A minibinder for a bacterial HEPN domain-containing protein

The binder covers a mostly helical face of a bacterial HEPN domain-containing protein, where a strip of largely nonpolar side chains runs alongside glutamates and lysines. All structures and binding outcomes here are computed predictions, not measurements.

Target: MSLSDWLEQGWLVKRRPDRREIRELLGIADRGINDAQAKGISTDTRLILAYNAALQLAIAALAATGYRVLHEAHHYRAIQSLAFTINASADLVDQLDSFRKKRNISDYERAGTVSEHEAEEMLICAKALRETVIVWLKTNHTELV

Starting binder: MRTLEELAASLPSYLQVLADQYVMAFRRGQPGPTREYREALKRVIRESGLPDPEEIARELDAAQDREARQ

Computed backbone of the complex, before any changes:
Amino acid sequence: MSLSDWLEQGWLVKRRPDRREIRELLGIADRGINDAQAKGISTDTRLILAYNAALQLAIAALAATGYRVLHEAHHYRAIQSLAFTINASADLVDQLDSFRKKRNISDYERAGTVSEHEAEEMLICAKALRETVIVWLKTNHTELV
Amino acid sequence: MRTLEELAASLPSYLQVLADQYVMAFRRGQPGPTREYREALKRVIRESGLPDPEEIARELDAAQDREARQ
Repeated sequence: MSLSDWLEQGWLVKRRPDRREIRELLGIADRGINDAQAKGISTDTRLILAYNAALQLAIAALAATGYRVLHEAHHYRAIQSLAFTINASADLVDQLDSFRKKRNISDYERAGTVSEHEAEEMLICAKALRETVIVWLKTNHTELV
Repeated sequence: MRTLEELAASLPSYLQVLADQYVMAFRRGQPGPTREYREALKRVIRESGLPDPEEIARELDAAQDREARQ
């Protein structure tokens, strides 16, 4: 499937890219990454904050291409869209989808479902994704940065 | 002496998003994107908790320099 197929299915809307919106989404991601490094938060919270930052980065890349995800299943679709925006590998998309599922389990099943190692991996992955999206924007959407 | 691709592949999986982009830009002969991705990768390596991140950064530079002559 392609992003235009997703548009026809009603899973996306077309919207003109807006530099202020992109900057806002990147700012939300930056605050989330910073908060995920705070002392005294649980591993579950660290994972959630880092994952939400990665989600905002995926949404920012998609917005730069002129699309927005609609509310239903928007986490899943935003993550999958990285393959069409930054040309994310299947391995990265699968890794982020795994973190999405872990985030859902953490919300549902409570403490002890997320290891410290998993939370640290999500945080570094979010940092790597942030850097990737920023370079990708500078290269492919210079007017939006 | 490892190739740039071998060095990049040796990094933990959570760094592979940057590592893949760096190697791809280098292979395509794109000096601007190559430099940007390389410096971004180095920044994340320094925050990743890996042992001796400056040695890893130096190895990446050395491998790129060797392969640029090929």

From the binder's second helix, Tyr14 lies against target Glu121, Ile124 and Cys125, while Val17 and Leu18 share target Ala128 and Thr132. Binder Gln21 hydrogen-bonds to the backbone of target Ile86. On the third helix, Glu36, Tyr37, Ala40 and Val44 cover the stretch from target Ala128 to Val135, and Arg43 and Glu47 form salt bridges with target Glu131 and Lys127, respectively. Each candidate is made from the current lead, initially this design.

The first candidate carries S13D and R43M and ranks far worse. Binder Ser13, on the second helix, only grazes target Gln95, whereas Arg43 pairs with target Glu131. Methionine cannot keep that salt bridge, and aspartate adds negative charge near an acidic part of the target. Either could hurt, but the variant has no reliable placement to inspect.

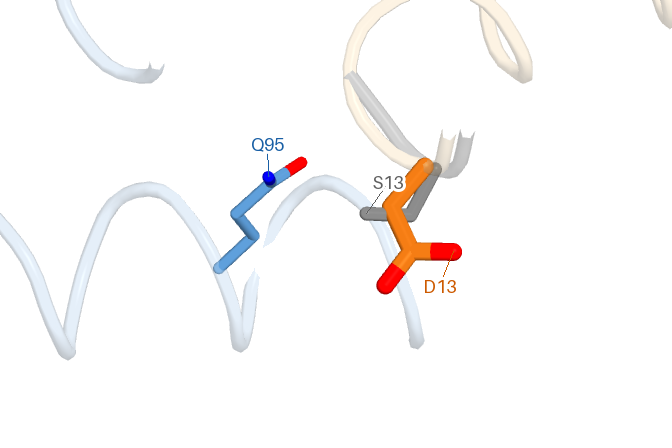
S13D is overlaid on the earlier pose, with the old side chain gray, the new one orange and target Gln95 blue. Here and below, any dashes link polar atoms that lie close in one sampled model; some don't hold up in repeat predictions, and the text doesn't count them.

With V17L and R43Q, the modelled interface deteriorates. Binder Leu17 keeps the valine's contacts with target Leu92 and Thr132 but trades Ala128 for Leu129. Neutral Gln43 only brushes target Glu131. Losing the charge pair is a plausible cost, though it cannot be separated from the altered packing.

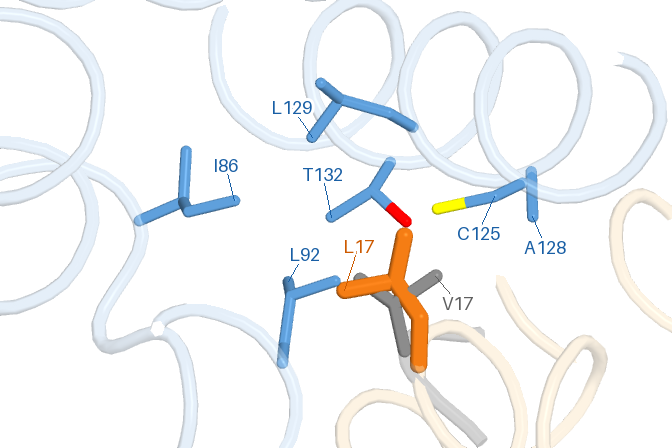
V17L is shown among target Leu92, Ala128, Leu129 and Thr132.

Y14A and M24K, both on the second helix, together rank better. Binder Ala14 gives up the tyrosine's contact with target Glu121 but keeps Ile124 and Cys125. Binder Leu15 and Ser48 now reach target Ile124, and Gln21 meets target Thr132, suggesting that removing the ring lets the helices settle closer. Lys24 skims target loop residue Asn87, where methionine had no lasting contact, and may also contribute. Both mutations are carried forward in the current lead.

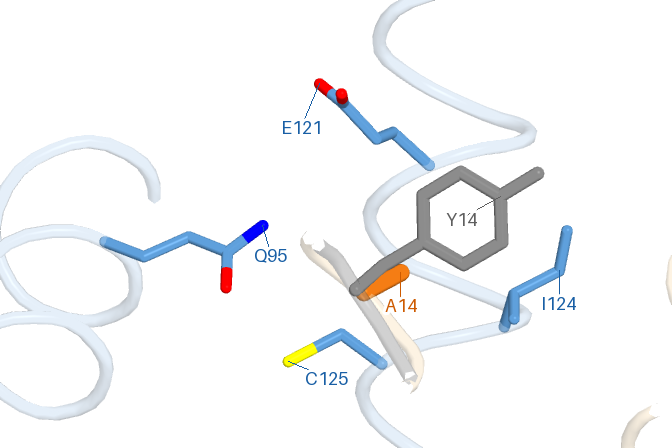
Y14A appears beside target Glu121, Ile124 and Cys125.

Combining A14Y with V44W ranks far worse. In the current lead, Ala14 rests on target Ile124 and Cys125, and Val44 on target Lys127 and Ala128. Two aromatic rings over neighbouring turns of one target helix may be too much bulk, although the prediction gives no dependable arrangement to confirm it.

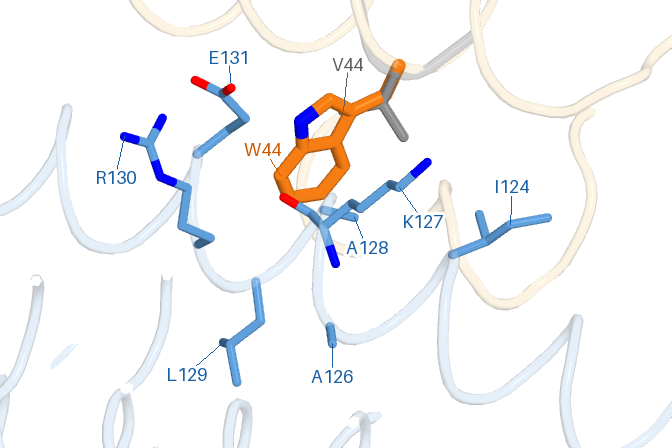
V44W is overlaid on the earlier pose near target Lys127, Ala128 and Glu131.

A14R and V44I change the same positions, and the modelled interface deteriorates sharply, leaving the binder's placement uncertain. Arginine would bring a long, charged chain to the nonpolar patch at target Ile124 and Cys125. Isoleucine adds just one carbon over target Ala128, and its share of the loss is unknown.

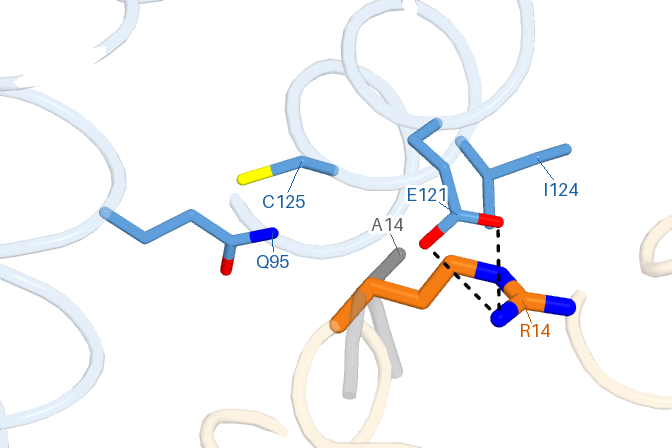
A14R is drawn with target Gln95, Glu121, Ile124 and Cys125.

The candidate with V17L and E36D ranks worse. Binder Asp36, though shorter, preserves the glutamate's packing against target Val135 and its salt bridge to Lys138. Leu17 gains target Ile86 but again loses Ala128. That recurring loss suggests the compact, branched valine fits this spot better, although leucine is not tested alone.

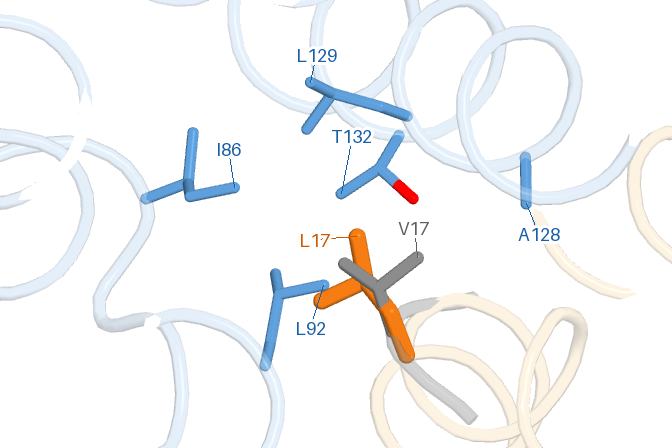
V17L sits among target Ile86, Leu92, Ala128, Leu129 and Thr132.

Introducing V17K and A40K gives a candidate that ranks far worse. Binder Val17 normally nestles among target Leu92, Ala128, Leu129 and Thr132, where burying a charge should be costly. Ala40 lies against target Glu131, perhaps too closely for a lysine to fit despite the opposite charges. No convincing complex emerges to distinguish these explanations.

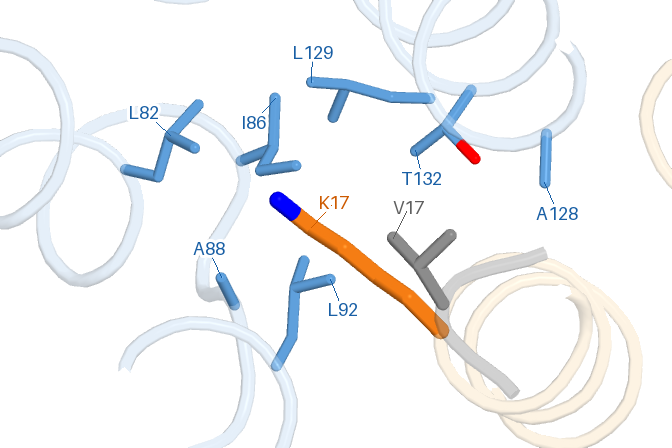
V17K is overlaid on the earlier pose amid target Leu92, Ala128, Leu129 and Thr132.

With L18N and Y37V, the modelled interface deteriorates greatly. In the current lead, Leu18 covers target Ala128, Glu131 and Thr132, and Tyr37 covers Thr132 and Val135. The variant sits somewhere else altogether, with Asn18 hydrogen-bonded to target Gln56 and Val37 just reaching target Thr45 and Ile48. Presumably too little hydrophobic surface remains to favor the original site.

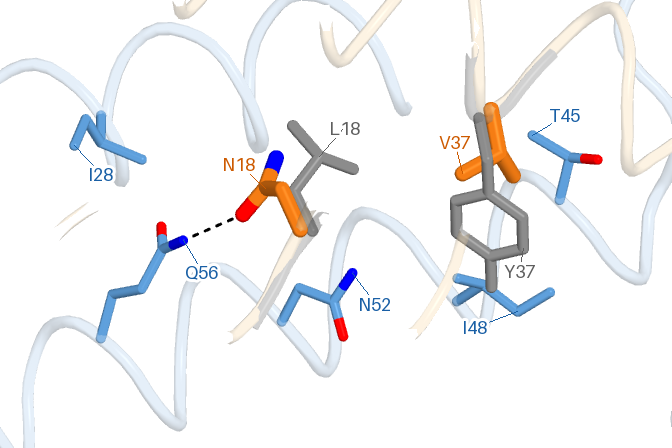
L18N and Y37V appear near target Thr45, Ile48 and Gln56, with the old binder overlaid on the new pose.

L18G paired with E36I ranks far worse, and the binder cannot be placed reliably. Glycine removes the side chain covering target Ala128, Glu131 and Thr132, and tends to loosen a helix. Isoleucine at binder position 36 might still pack against target Val135, but it cannot form the salt bridge to Lys138.

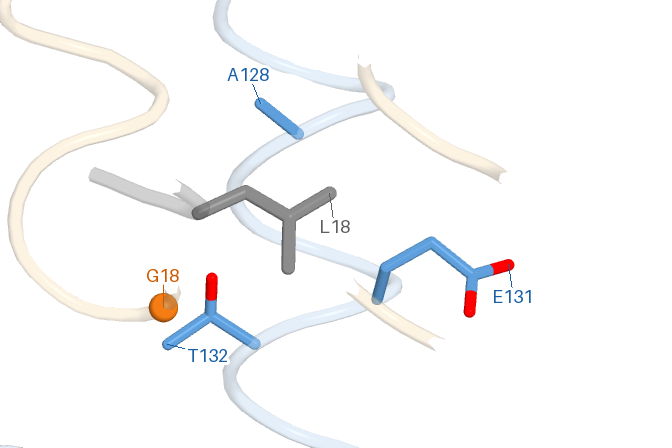
L18G is shown opposite target Ala128, Glu131 and Thr132.

With R43K and A57V, the modelled interface improves. Binder Lys43 retains the arginine's salt bridge to target Glu131 and also packs against that residue. However, it approaches the like charge of target Arg130, and binder Glu47 loses its salt bridge to target Lys127. Position 57, on the binder's fourth helix, makes no consistent target contact as either residue, so the contacts explain the gain only partly. Both mutations join the current lead.

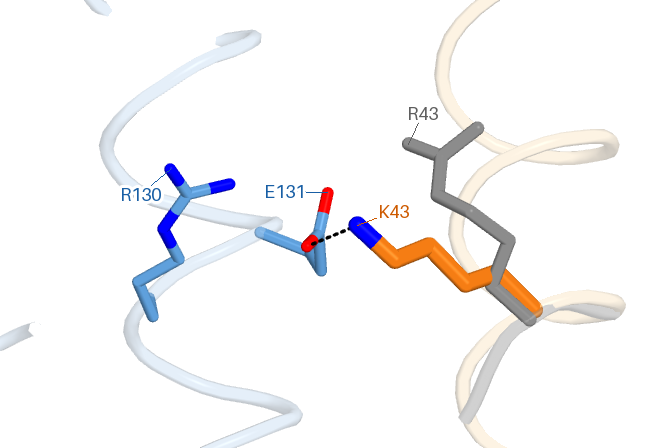
R43K appears alongside target Arg130 and Glu131.

Y37L and S48W, both on the third helix, rank far worse and yield no trustworthy pose. Leucine offers less surface than the tyrosine ring lying over target Thr132 and Val135. Tryptophan replaces a small serine already touching target Ile124, so it could wedge the proteins apart.

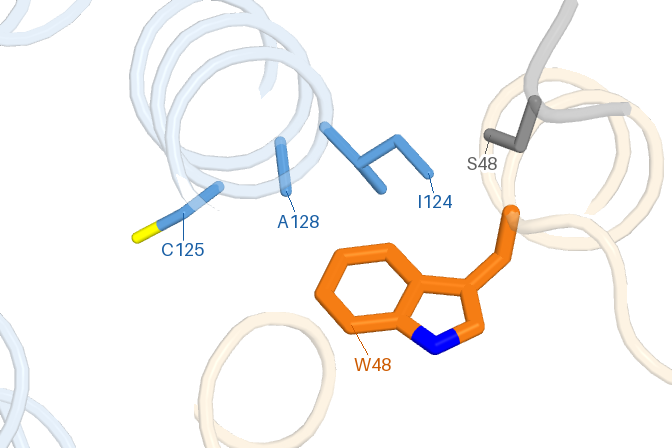
S48W is drawn with target Ile124, Cys125 and Ala128.

The modelled interface deteriorates with K24S and K43N. Binder Ser24 drops a marginal contact with target Asn87, while the short, neutral Asn43 loses both packing and charge pairing with target Glu131, probably the larger cost. Binder Glu47 regains its salt bridge to target Lys127, evidently without making up the difference.

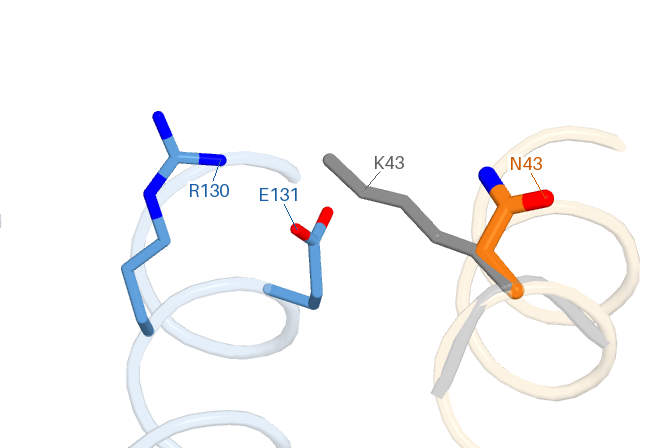
K43N is shown near target Arg130 and Glu131.

A14Y and K43R restore two starting residues, and the candidate ranks far worse. Tyr14 touches target Ala128 as well as Ile124 and Cys125, but binder Val17 and Leu18 both lose Ala128, and Leu15 loses Ile124. The ring seems to make its contacts at its neighbours' expense. Arg43 keeps the salt bridge to target Glu131 without the lysine's packing, and binder Glu47 again pairs with target Lys127.

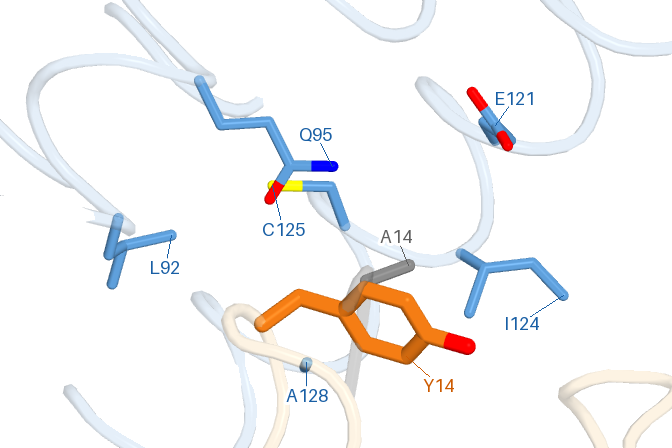
A14Y appears with target Glu121, Ile124, Cys125 and Ala128.

L18F with K43Q makes the modelled interface deteriorate markedly. Binder Phe18 keeps target Ala128 but leaves Glu131 and Thr132 for Leu92, Cys125 and Leu129, partly the territory of binder Val17. The binder shifts, perhaps to accommodate the ring: Val17 loses target Ala128 and Thr132, and Gln21 moves its hydrogen bond from the backbone of target Ile86 to that of Ser89. Gln43 still touches target Glu131, but without a salt bridge.

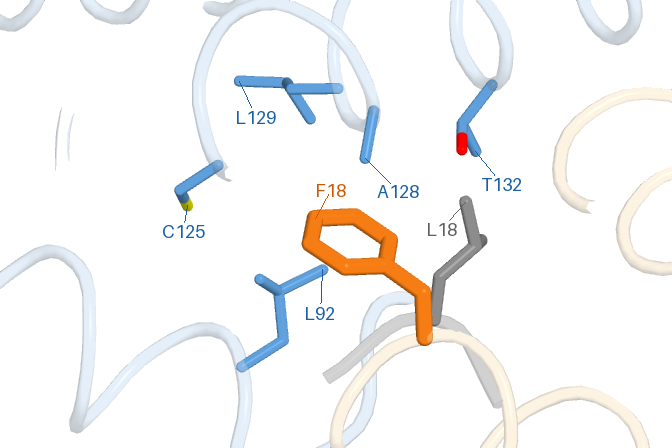
L18F is shown among target Leu92, Cys125, Ala128 and Leu129, with the old binder overlaid on the new pose.

A candidate bearing S13H and V44Q ranks far worse. In the current lead, Ser13 now hydrogen-bonds to target Gln95 and Glu121, a geometry the larger histidine may not reproduce. Glutamine puts a polar amide where Val44 fits against target Lys127, Ala128 and Glu131. The variant's position is too uncertain to show its own contacts.

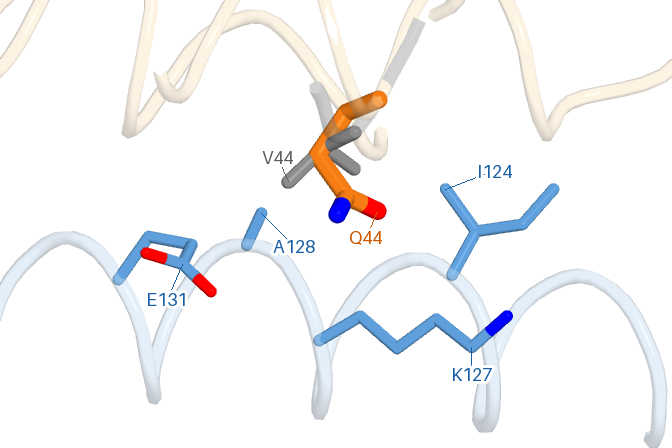
V44Q is drawn beside target Ile124, Lys127, Ala128 and Glu131.

With A14L and V17L, the modelled interface deteriorates severely. Binder Leu14 adds target Glu121 to the alanine's contacts, while Leu17 once more gives up target Ala128. Binder Leu15 also loses target Ile124, and Val44 loses target Lys127. Both replacements are hydrophobic, so the likely problem is bulk holding the helices away from the target.

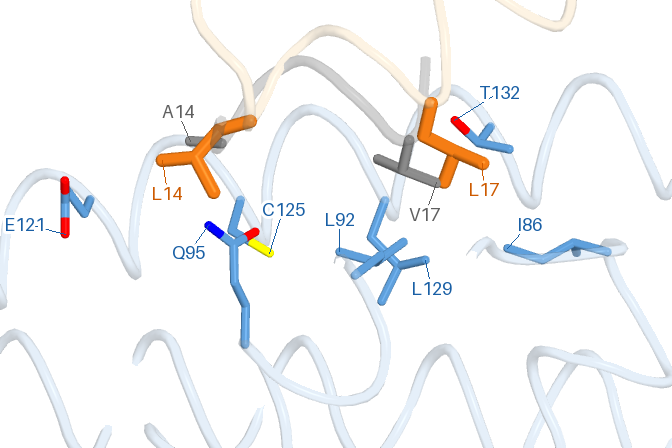
A14L and V17L appear with target Leu92, Glu121, Cys125, Leu129 and Thr132.

K43I together with V44M ranks far worse. Binder Met44 reaches the same target residues as valine, but Ile43 has no sustained contact, forfeiting the salt bridge to target Glu131. The pose shifts, separating binder Leu15 from target Ile124 and breaking the bridge between binder Glu36 and target Lys138. The missing charge, the longer methionine or both could be responsible.

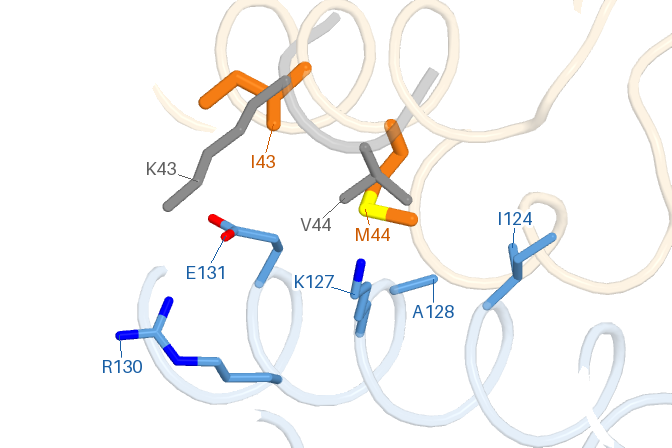
K43I and V44M are shown with target Lys127, Ala128, Arg130 and Glu131.

The best design overall carries Y14A, M24K, R43K and A57V. It ranks far better than the start, and its interface is predicted with confidence.

Final binder: MRTLEELAASLPSALQVLADQYVKAFRRGQPGPTREYREALKKVIRESGLPDPEEIVRELDAAQDREARQ

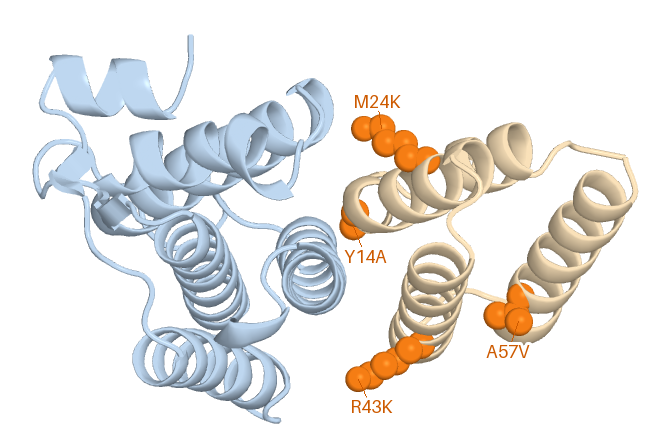
The whole final complex shows the target in pale blue and the binder in pale orange, with the Y14A, M24K, R43K and A57V side chains as orange spheres.

Because mutations come in pairs, preferences at single positions remain inferences. The predictions favor a close, mostly nonpolar fit along the target helix from Ile124 to Val135. On the binder, that means a small Ala14, compact valines at 17 and 44, leucines at 15 and 18, an aromatic Tyr37, and small residues at 40 and 48.

Around that core, they favor hydrogen bonds from binder Ser13 and Gln21, an acidic residue at 36 facing target Lys138, and a positive one at 43, lysine in the best design, facing target Glu131. The salt bridge from binder Glu47 appears dispensable. The changes to avoid are extra bulk at binder positions 14, 17, 18 and 44, charged or polar replacements in that core, and loss of the charge at 43.